Sequence changes in a minibinder for a pentatricopeptide repeat protein

The target is a pentatricopeptide repeat-containing protein from Mesangiospermae.

Target sequence: MPSADHYGIMVYLLGRAGRLDKAHGLIKSMPMRPNVGVWGALLLTCQLHSNVELGEIAAQHCIEMEPDSSGYCSLLANIYASAERWDDAKRLRKMMEETKLTKTPGCSWMEST

Starting minibinder, 93 residues: SNMFKKVIDKLANLEGYNMEVLEELEDTLGIFNKKKGEDIYVLIYLKKLNDKDTLVLIAVIIDIDGKFDIRYKETIVKSADEVVKIVYDLINQ

The two are predicted to dock like this:
């Protein structure tokens, strides 16, 4: 049986090839809990293909698993910018600056909006 | 890699398989095959152990209307023919 790390490689390959809905479906079919590397693979490939909807989903999972990491919010902001979602990118970057000065959870603005 | 070039050439010549290379990296090959209403994805990851032996991970992902069947083998191979045989056997389990 493939490990969670092997699933991460599979998700990355599908997502890199632009099969992002298939990559997301594969994650949902996993027989064990996805680790942050699996969701990270989806997030990275969403940035490559400017997929906002799936990028938001992947980023939320990554941030919940590693709330002290600033890299996932940066990736999501890049996804917004690449999709010309400038207001969303600006709002997220503003929250990131404010969070750097406080110990609030990462992208909590996504849950409130 | 030379291994992946040989694997791609051999798979392209199999009747009934419409192979599309999704990604080719130094150590990773991703292939898509559509066969009678099934989406088949083949992941081949390799790590060269020495001049003769290569550790290979082969995963075949069969998508049947959103239900995934994952078939997997990790083994040592000496040739592209062995990789192709494993891919074929995994697809046709």
């Amino acid at each position: 049986m493939p490990s969670a790390d092997h699933y991460g490689i599979m998700v990355y390959l599908l997502g890199r090839a632009g099969r992002l809905d298939k990559a997301h479906g594969l994650i949902k079919s996993m027989p064990m809990r996805p680790n942050v590397g699996v969701w990270g693979a989806l997030l990275l490939t969403c940035q490559l293909h400017s997929n906002v909807e799936l990028g938001e989903i992947a980023a939320q999972h990554c941030i919940e698993m590693e709330p002290d990491s600033s890299g996932y919010c940066s990736l999501l902001a890049n996804i917004y910018a690449s999709a010309e979602r400038w207001d969303d990118a600006k709002r997220l970057r503003k929250m990131m600056e404010e969070t750097k000065l406080t110990k609030t959870p990462g992208c909590s603005w996504m849950e409130s909006t | 890699s030379n291994m992946f070039k040989k694997v791609i050439d051999k798979l392209a010549n199999l009747e009934g398989y419409n192979m599309e290379v999704l990604e080719e990296l130094e150590d990773t090959l991703g292939i898509f095959n559509k066969k009678k209403g099934e989406d088949i994805y083949v992941l081949i990851y390799l790590k060269k152990l020495n001049d003769k032996d290569t550790l290979v991970l082969i995963a075949v992902i069969i998508d049947i209307d959103g239900k995934f069947d994952i078939r997997y083998k990790e083994t040592i191979v000496k040739s592209a023919d062995e990789v192709v045989k494993i891919v074929y056997d995994l697809i046709n389990q």

All structures and binding changes here are computational predictions, not measurements.

1. The L22M and F68I substitutions together reduce predicted affinity for the target. In the starting binder, Leu22 on strand 1 rests against target Ala17, and Phe68 on strand 5 covers target Gly25 and Leu26. A broad ring may suit the surface exposed by glycine better than branched isoleucine does, but the mutant cannot be placed reliably, so its contacts are unknown. The starting sequence remains the working design.

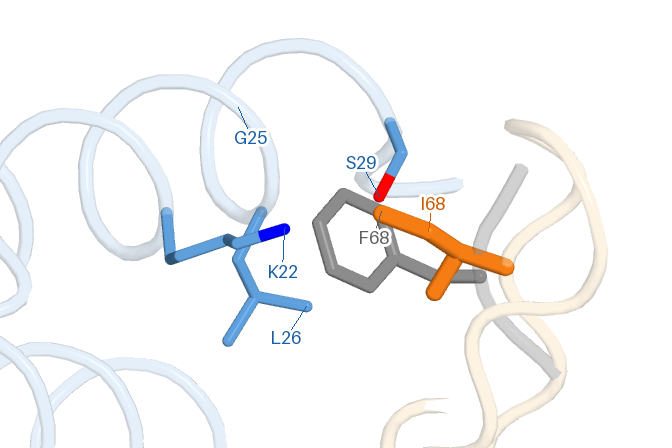
F68I laid onto the earlier pose near target Gly25 and Leu26, with the old side chain gray, the new one orange and target residues blue. Dashes in these pictures mark polar contacts in a single prediction; the discussion ignores those that don't recur across predictions.

2. According to the structural model, F68Y with Y72W increases binding to the target. Both sit on binder strand 5. Tyr68 keeps a ring over target Gly25 and exchanges Leu26 for Ser29, a polar neighbor suited to its hydroxyl. The larger Trp72 retains target Pro2 and His6 and also reaches Met1 and Met10, probably burying more nonpolar surface. Either mutation could supply the gain, and both enter the working design.

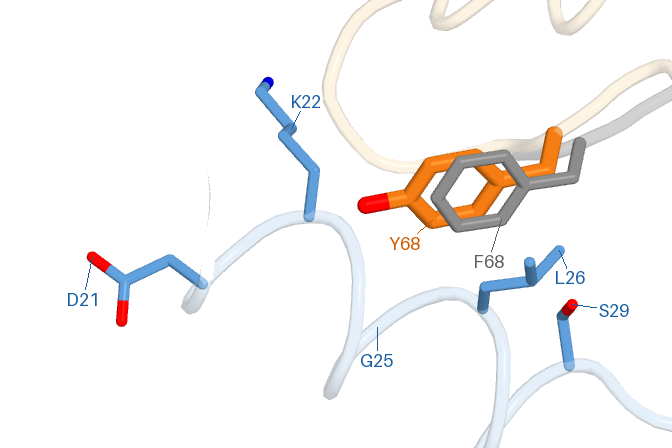
F68Y beside target Gly25, Leu26 and Ser29.

3. With Y45L and W72Y, the binder's predicted hold on the target loosens. On strand 3, Leu45 settles against target Ile9, which tyrosine only grazed. Tyr72, however, keeps just Met1 and Pro2 of the target, giving up His6 and Met10, and contacts elsewhere are both gained and lost. The smaller ring is a plausible cause, though not an isolated one. Neither mutation is kept.

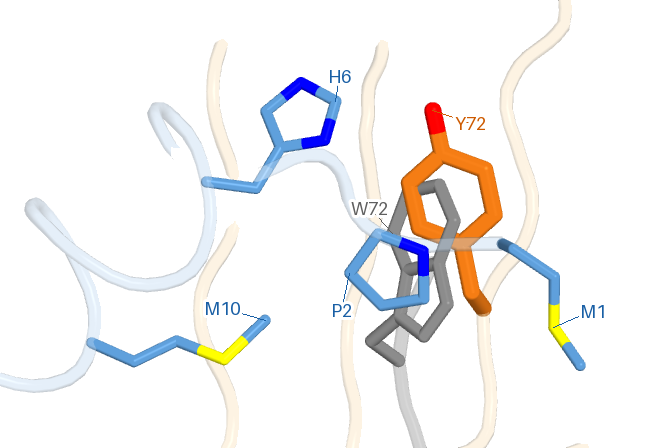
W72Y among target Met1, Pro2, His6 and Met10.

4. The F32Y, D63N mutant should bind the target far less tightly than the working design. Binder Phe32 on strand 2 only brushes target Arg19, whereas Asp63 on strand 4 forms a salt bridge with target Lys22. Asparagine has a similar shape but no charge, so losing that pairing may be costly. No dependable complex emerges to confirm this, and the mutant is dropped.

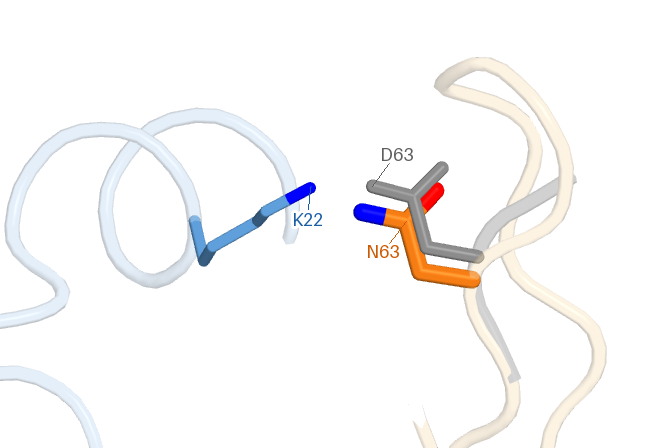
D63N next to target Lys22.

5. The L57I and Y68R substitutions sharply reduce computed affinity. Binder Leu57 on strand 4 has only marginal contact with target Ile9, while Tyr68 lies over target Gly25 and Ser29. Arginine replaces that ring with a flexible, positive side chain, which nearby target Lys22 might repel. The mutant's placement is too uncertain to tell, and the working design stands.

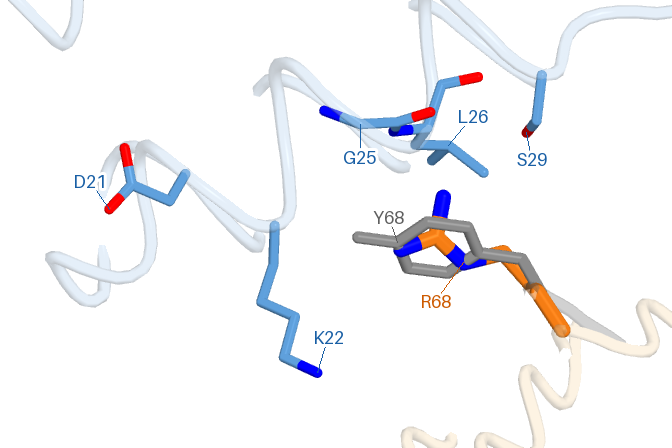
Y68R near target Lys22, Gly25 and Ser29.

6. According to the structural model, combining Y41L, Y45Q, D63A and I70K greatly decreases binding. Beforehand, binder Tyr41 on strand 3 meets target Leu14, Arg19 and Lys22, Tyr45 is peripheral, Asp63 pairs with target Lys22, and Ile70 on strand 5 nestles among target Tyr7, Met10 and Leu26. Removing a ring, breaking a salt bridge and putting a charge into a nonpolar patch could each hurt. The mutant has no trustworthy bound arrangement and is discarded.

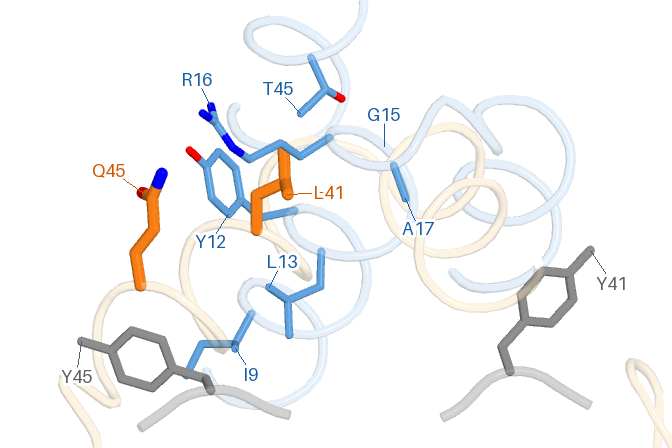
Y41L and Y45Q laid onto the earlier pose, with target Ile9, Tyr12, Leu13 and Arg16.

7. With L25W and I61L, the modelled hold on the target loosens greatly. Binder Leu25, in a loop, leans on target Arg16, and Ile61 on strand 4 meets target Leu14. Tryptophan may crowd the loop site, and leucine branches differently from isoleucine, which can matter in a snug fit. Without a reliable structure, both ideas are conjecture. Neither mutation carries forward.

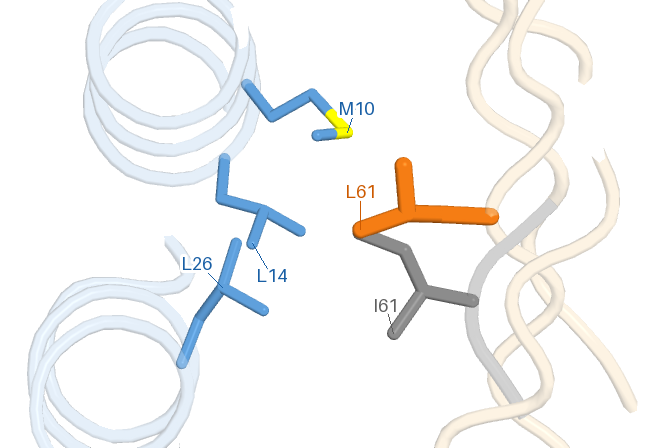
I61L facing target Met10, Leu14 and Leu26.

8. The L25V, Y41P, I44F, E74A mutant should bind much less tightly than the working design. Binder Leu25 ordinarily contacts target Arg16, Ile44 skims target Leu13, and Glu74 on strand 5 hydrogen-bonds to target His6, which an alanine side chain cannot do. Proline removes the broad contact of Tyr41 and, lacking a backbone amide hydrogen, may disrupt strand 3. No clear binding position is found, the effects cannot be separated, and all are rejected.

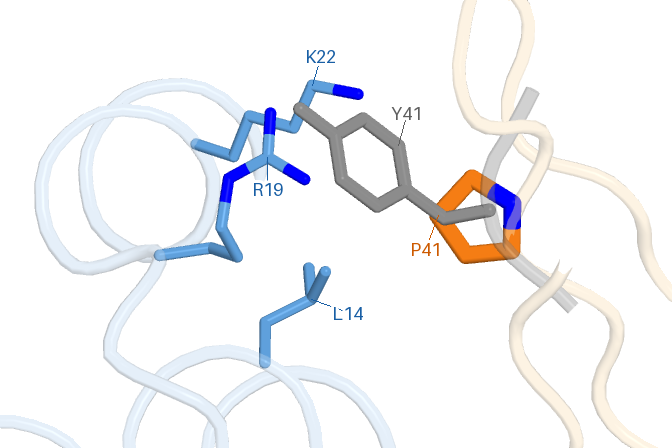
Y41P beside target Leu14, Arg19 and Lys22.

9. The E74T substitution reduces predicted affinity. Binder Glu74 hydrogen-bonds to target His6, but Thr74 makes no lasting contact with the target. Because this mutation comes alone, the loss traces to this position: threonine is polar and comfortable in a strand, yet probably too short to reach the histidine. Glu74 stays.

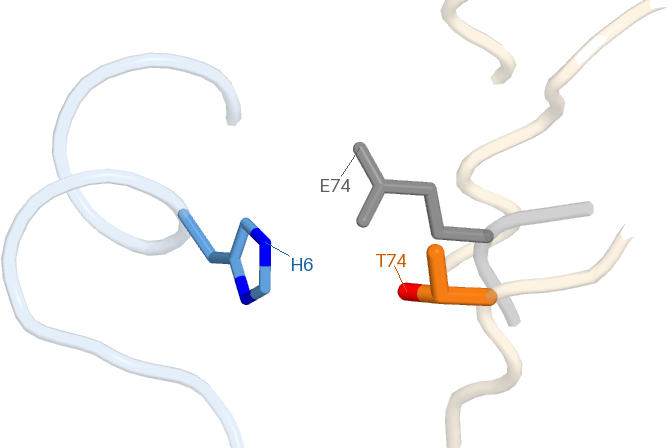
E74T next to target His6.

10. According to the structural model, L25E with I70V increases binding. Binder Glu25 still lies along target Arg16 and adds a salt bridge that leucine cannot form. The smaller Val70 keeps target Met10 but lets go of Tyr7 and Leu26. The new charge pair is the likelier benefit, although the mutations are not tested apart. Both join the working design.

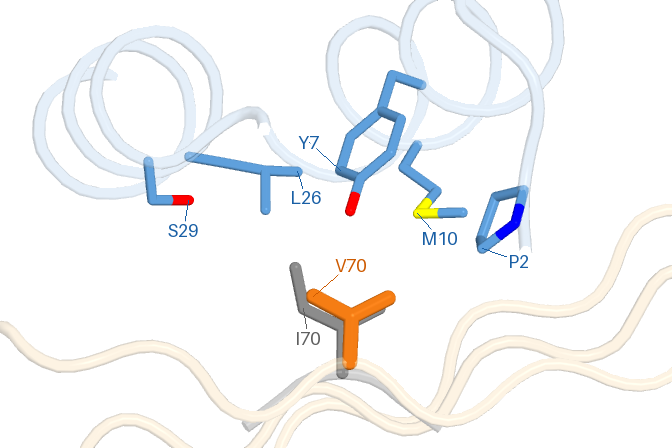
I70V among target Tyr7, Met10 and Leu26.

11. With E20D and E74P, the binder's expected hold loosens markedly. In the working design, Glu20 on strand 1 and Glu74 make only glancing contact with target Arg19 and His6, respectively, and neither replacement engages the target consistently. Binder Tyr45 even gains contact with target Ile9. These small changes do not explain so large a loss; proline may distort strand 5. Both glutamates stay.

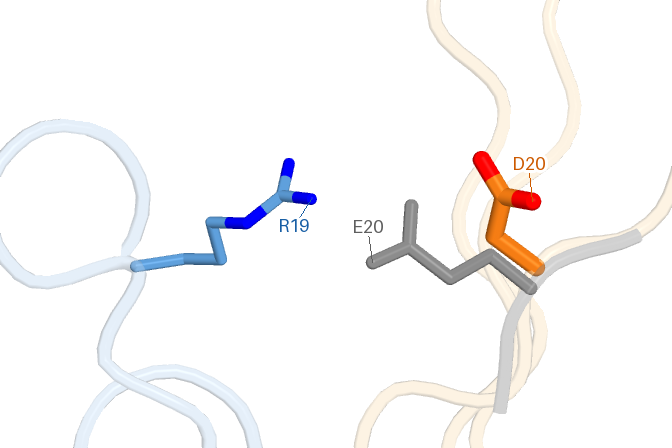
E20D near target Arg19.

12. The E25Q, V70M mutant should bind less tightly than the working design. Neutral Gln25 loses the salt bridge and scarcely reaches target Arg16. Binder Met70 keeps target Met10 and extends to Pro2 and Tyr7, yet the pair still loses ground. As in mutant 10, charge at position 25 seems to matter more than bulk at 70. The working design is unchanged.

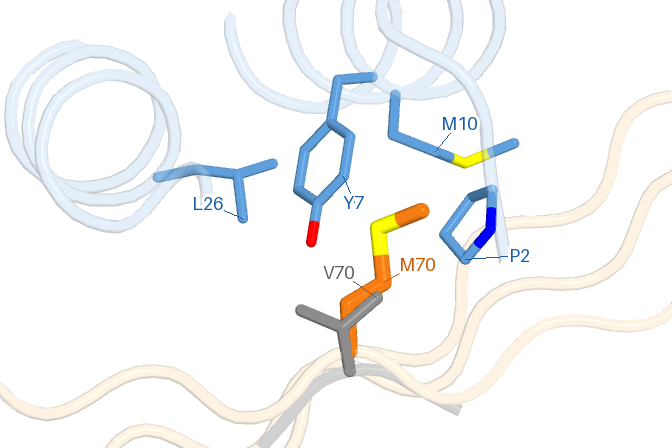
V70M among target Pro2, Tyr7, Met10 and Leu26.

13. The G30T substitution enhances predicted affinity. Binder Gly30 on strand 2 has no side chain and no persistent target contact, whereas Thr30 reaches target Ala17. Threonine probably fills a small gap, and its branched side chain may also steady the strand. This gain belongs to a single mutation, which is carried forward.

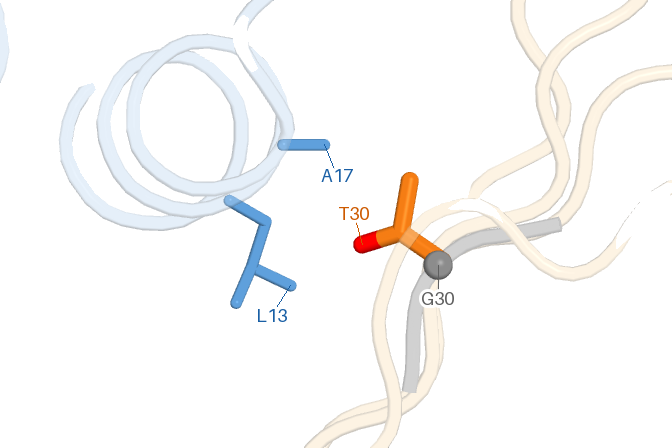
G30T beside target Leu13 and Ala17.

14. According to the structural model, L22M with Y68L decreases binding. Binder Met22 meets target Ala17 and Arg19 just as leucine does. Leu68 retains target Leu26 but leaves Gly25 and Ser29, all of which Tyr68 covers in the working design. Among other shifts, binder Asp39 loses its salt bridge to target Lys22. The missing ring is again a reasonable suspect, though methionine may contribute. Both mutations are set aside.

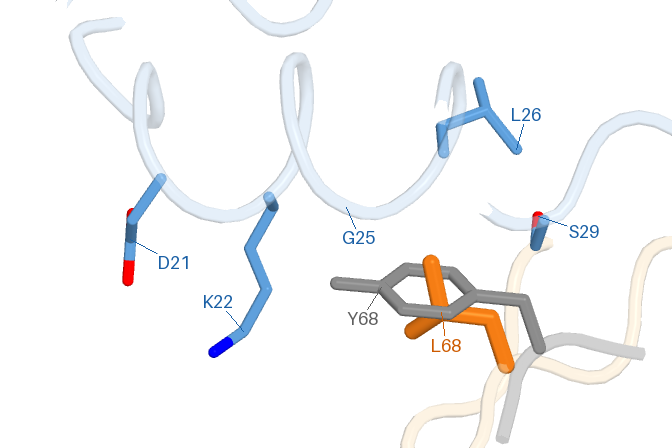
Y68L near target Gly25, Leu26 and Ser29.

15. With E15Y, E23D, T28N and Y45N, the predicted hold tightens. Binder position 15, in helix 1, has no stable target contact before or after. Asp23 on strand 1 preserves the salt bridge to target Arg16 and rests against Ala17 instead of hydrogen-bonding to its backbone. Asn28 on strand 2 keeps target Leu13, and Asn45 gains target Ile9. Elsewhere, binder Thr30 adds a hydrogen bond to the backbone of target Leu13, while Glu25 and Leu57 gain packing against target Arg16 and Ile9, respectively. Shorter side chains at 23 and 45 may let the sheet sit closer, but no mutation can be credited alone. All are kept.

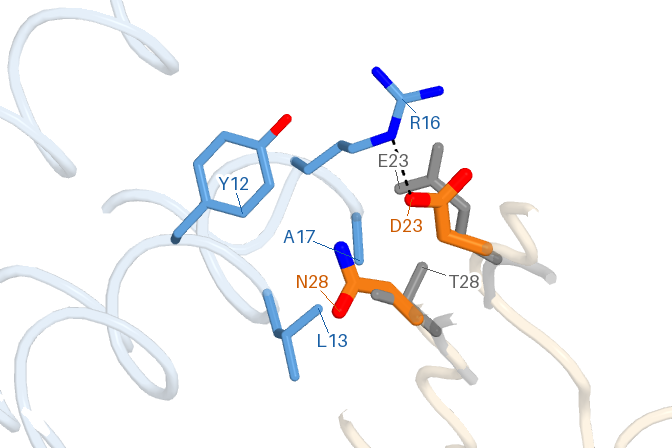
E23D and T28N facing target Tyr12, Leu13, Arg16 and Ala17.

16. The D39N, E74P mutant should bind far less tightly than the working design. Asn39 on strand 3 forfeits the salt bridge to target Lys22, and Pro74 loses both the hydrogen bond and the packing with target His6. The binder also shifts, breaking the bond from Thr30 to target Leu13 and separating Leu57 from target His6. Lost polar anchors and a strained strand could both contribute. Neither mutation is adopted.

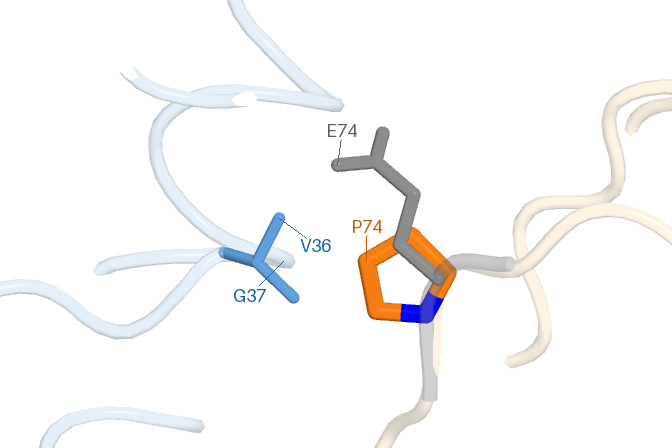
E74P with the old binder laid onto the new pose, showing target Val36 and Gly37.

The best design overall is mutant 15, which has a confidently modelled interface and is predicted to bind far better than the start. It carries E15Y, E23D, L25E, T28N, G30T, Y45N, F68Y, I70V and Y72W.

Final sequence: SNMFKKVIDKLANLYGYNMEVLDEEEDNLTIFNKKKGEDIYVLINLKKLNDKDTLVLIAVIIDIDGKYDVRWKETIVKSADEVVKIVYDLINQ

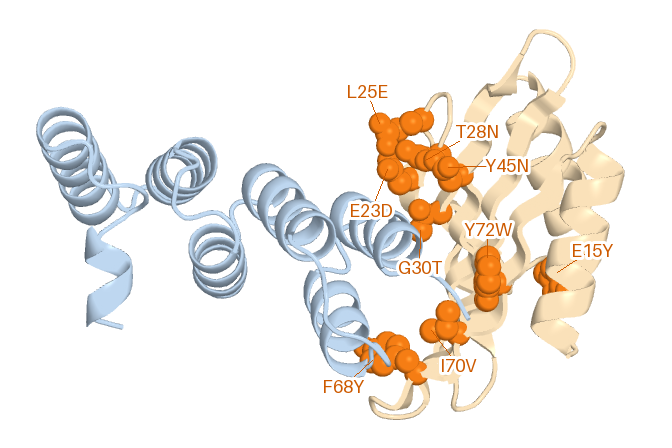
The final complex, with the target pale blue, the binder pale orange and side chains that differ from the start as orange spheres.

The predictions favor a binder sheet with a nonpolar center: Leu43, Ala59, Ile61 and Val70 gather around target Met10. Aromatic binder residues flank it, with Tyr41 against target Leu14, Arg19 and Lys22, Tyr68 over target Gly25 and Ser29, and Trp72 at the target's N-terminus. Modest side chains, Thr30 most clearly, suit the surface around target Leu13 and Ala17.

They also favor acidic binder residues at 23 and 25 for target Arg16, at 39 and 63 for target Lys22, and a glutamate at 74 to reach target His6. The changes to avoid, mostly inferred from combined mutations, are neutralizing these acids, removing or shrinking the interface rings, placing positive charge at 68 or 70, and putting proline into the contacting strands.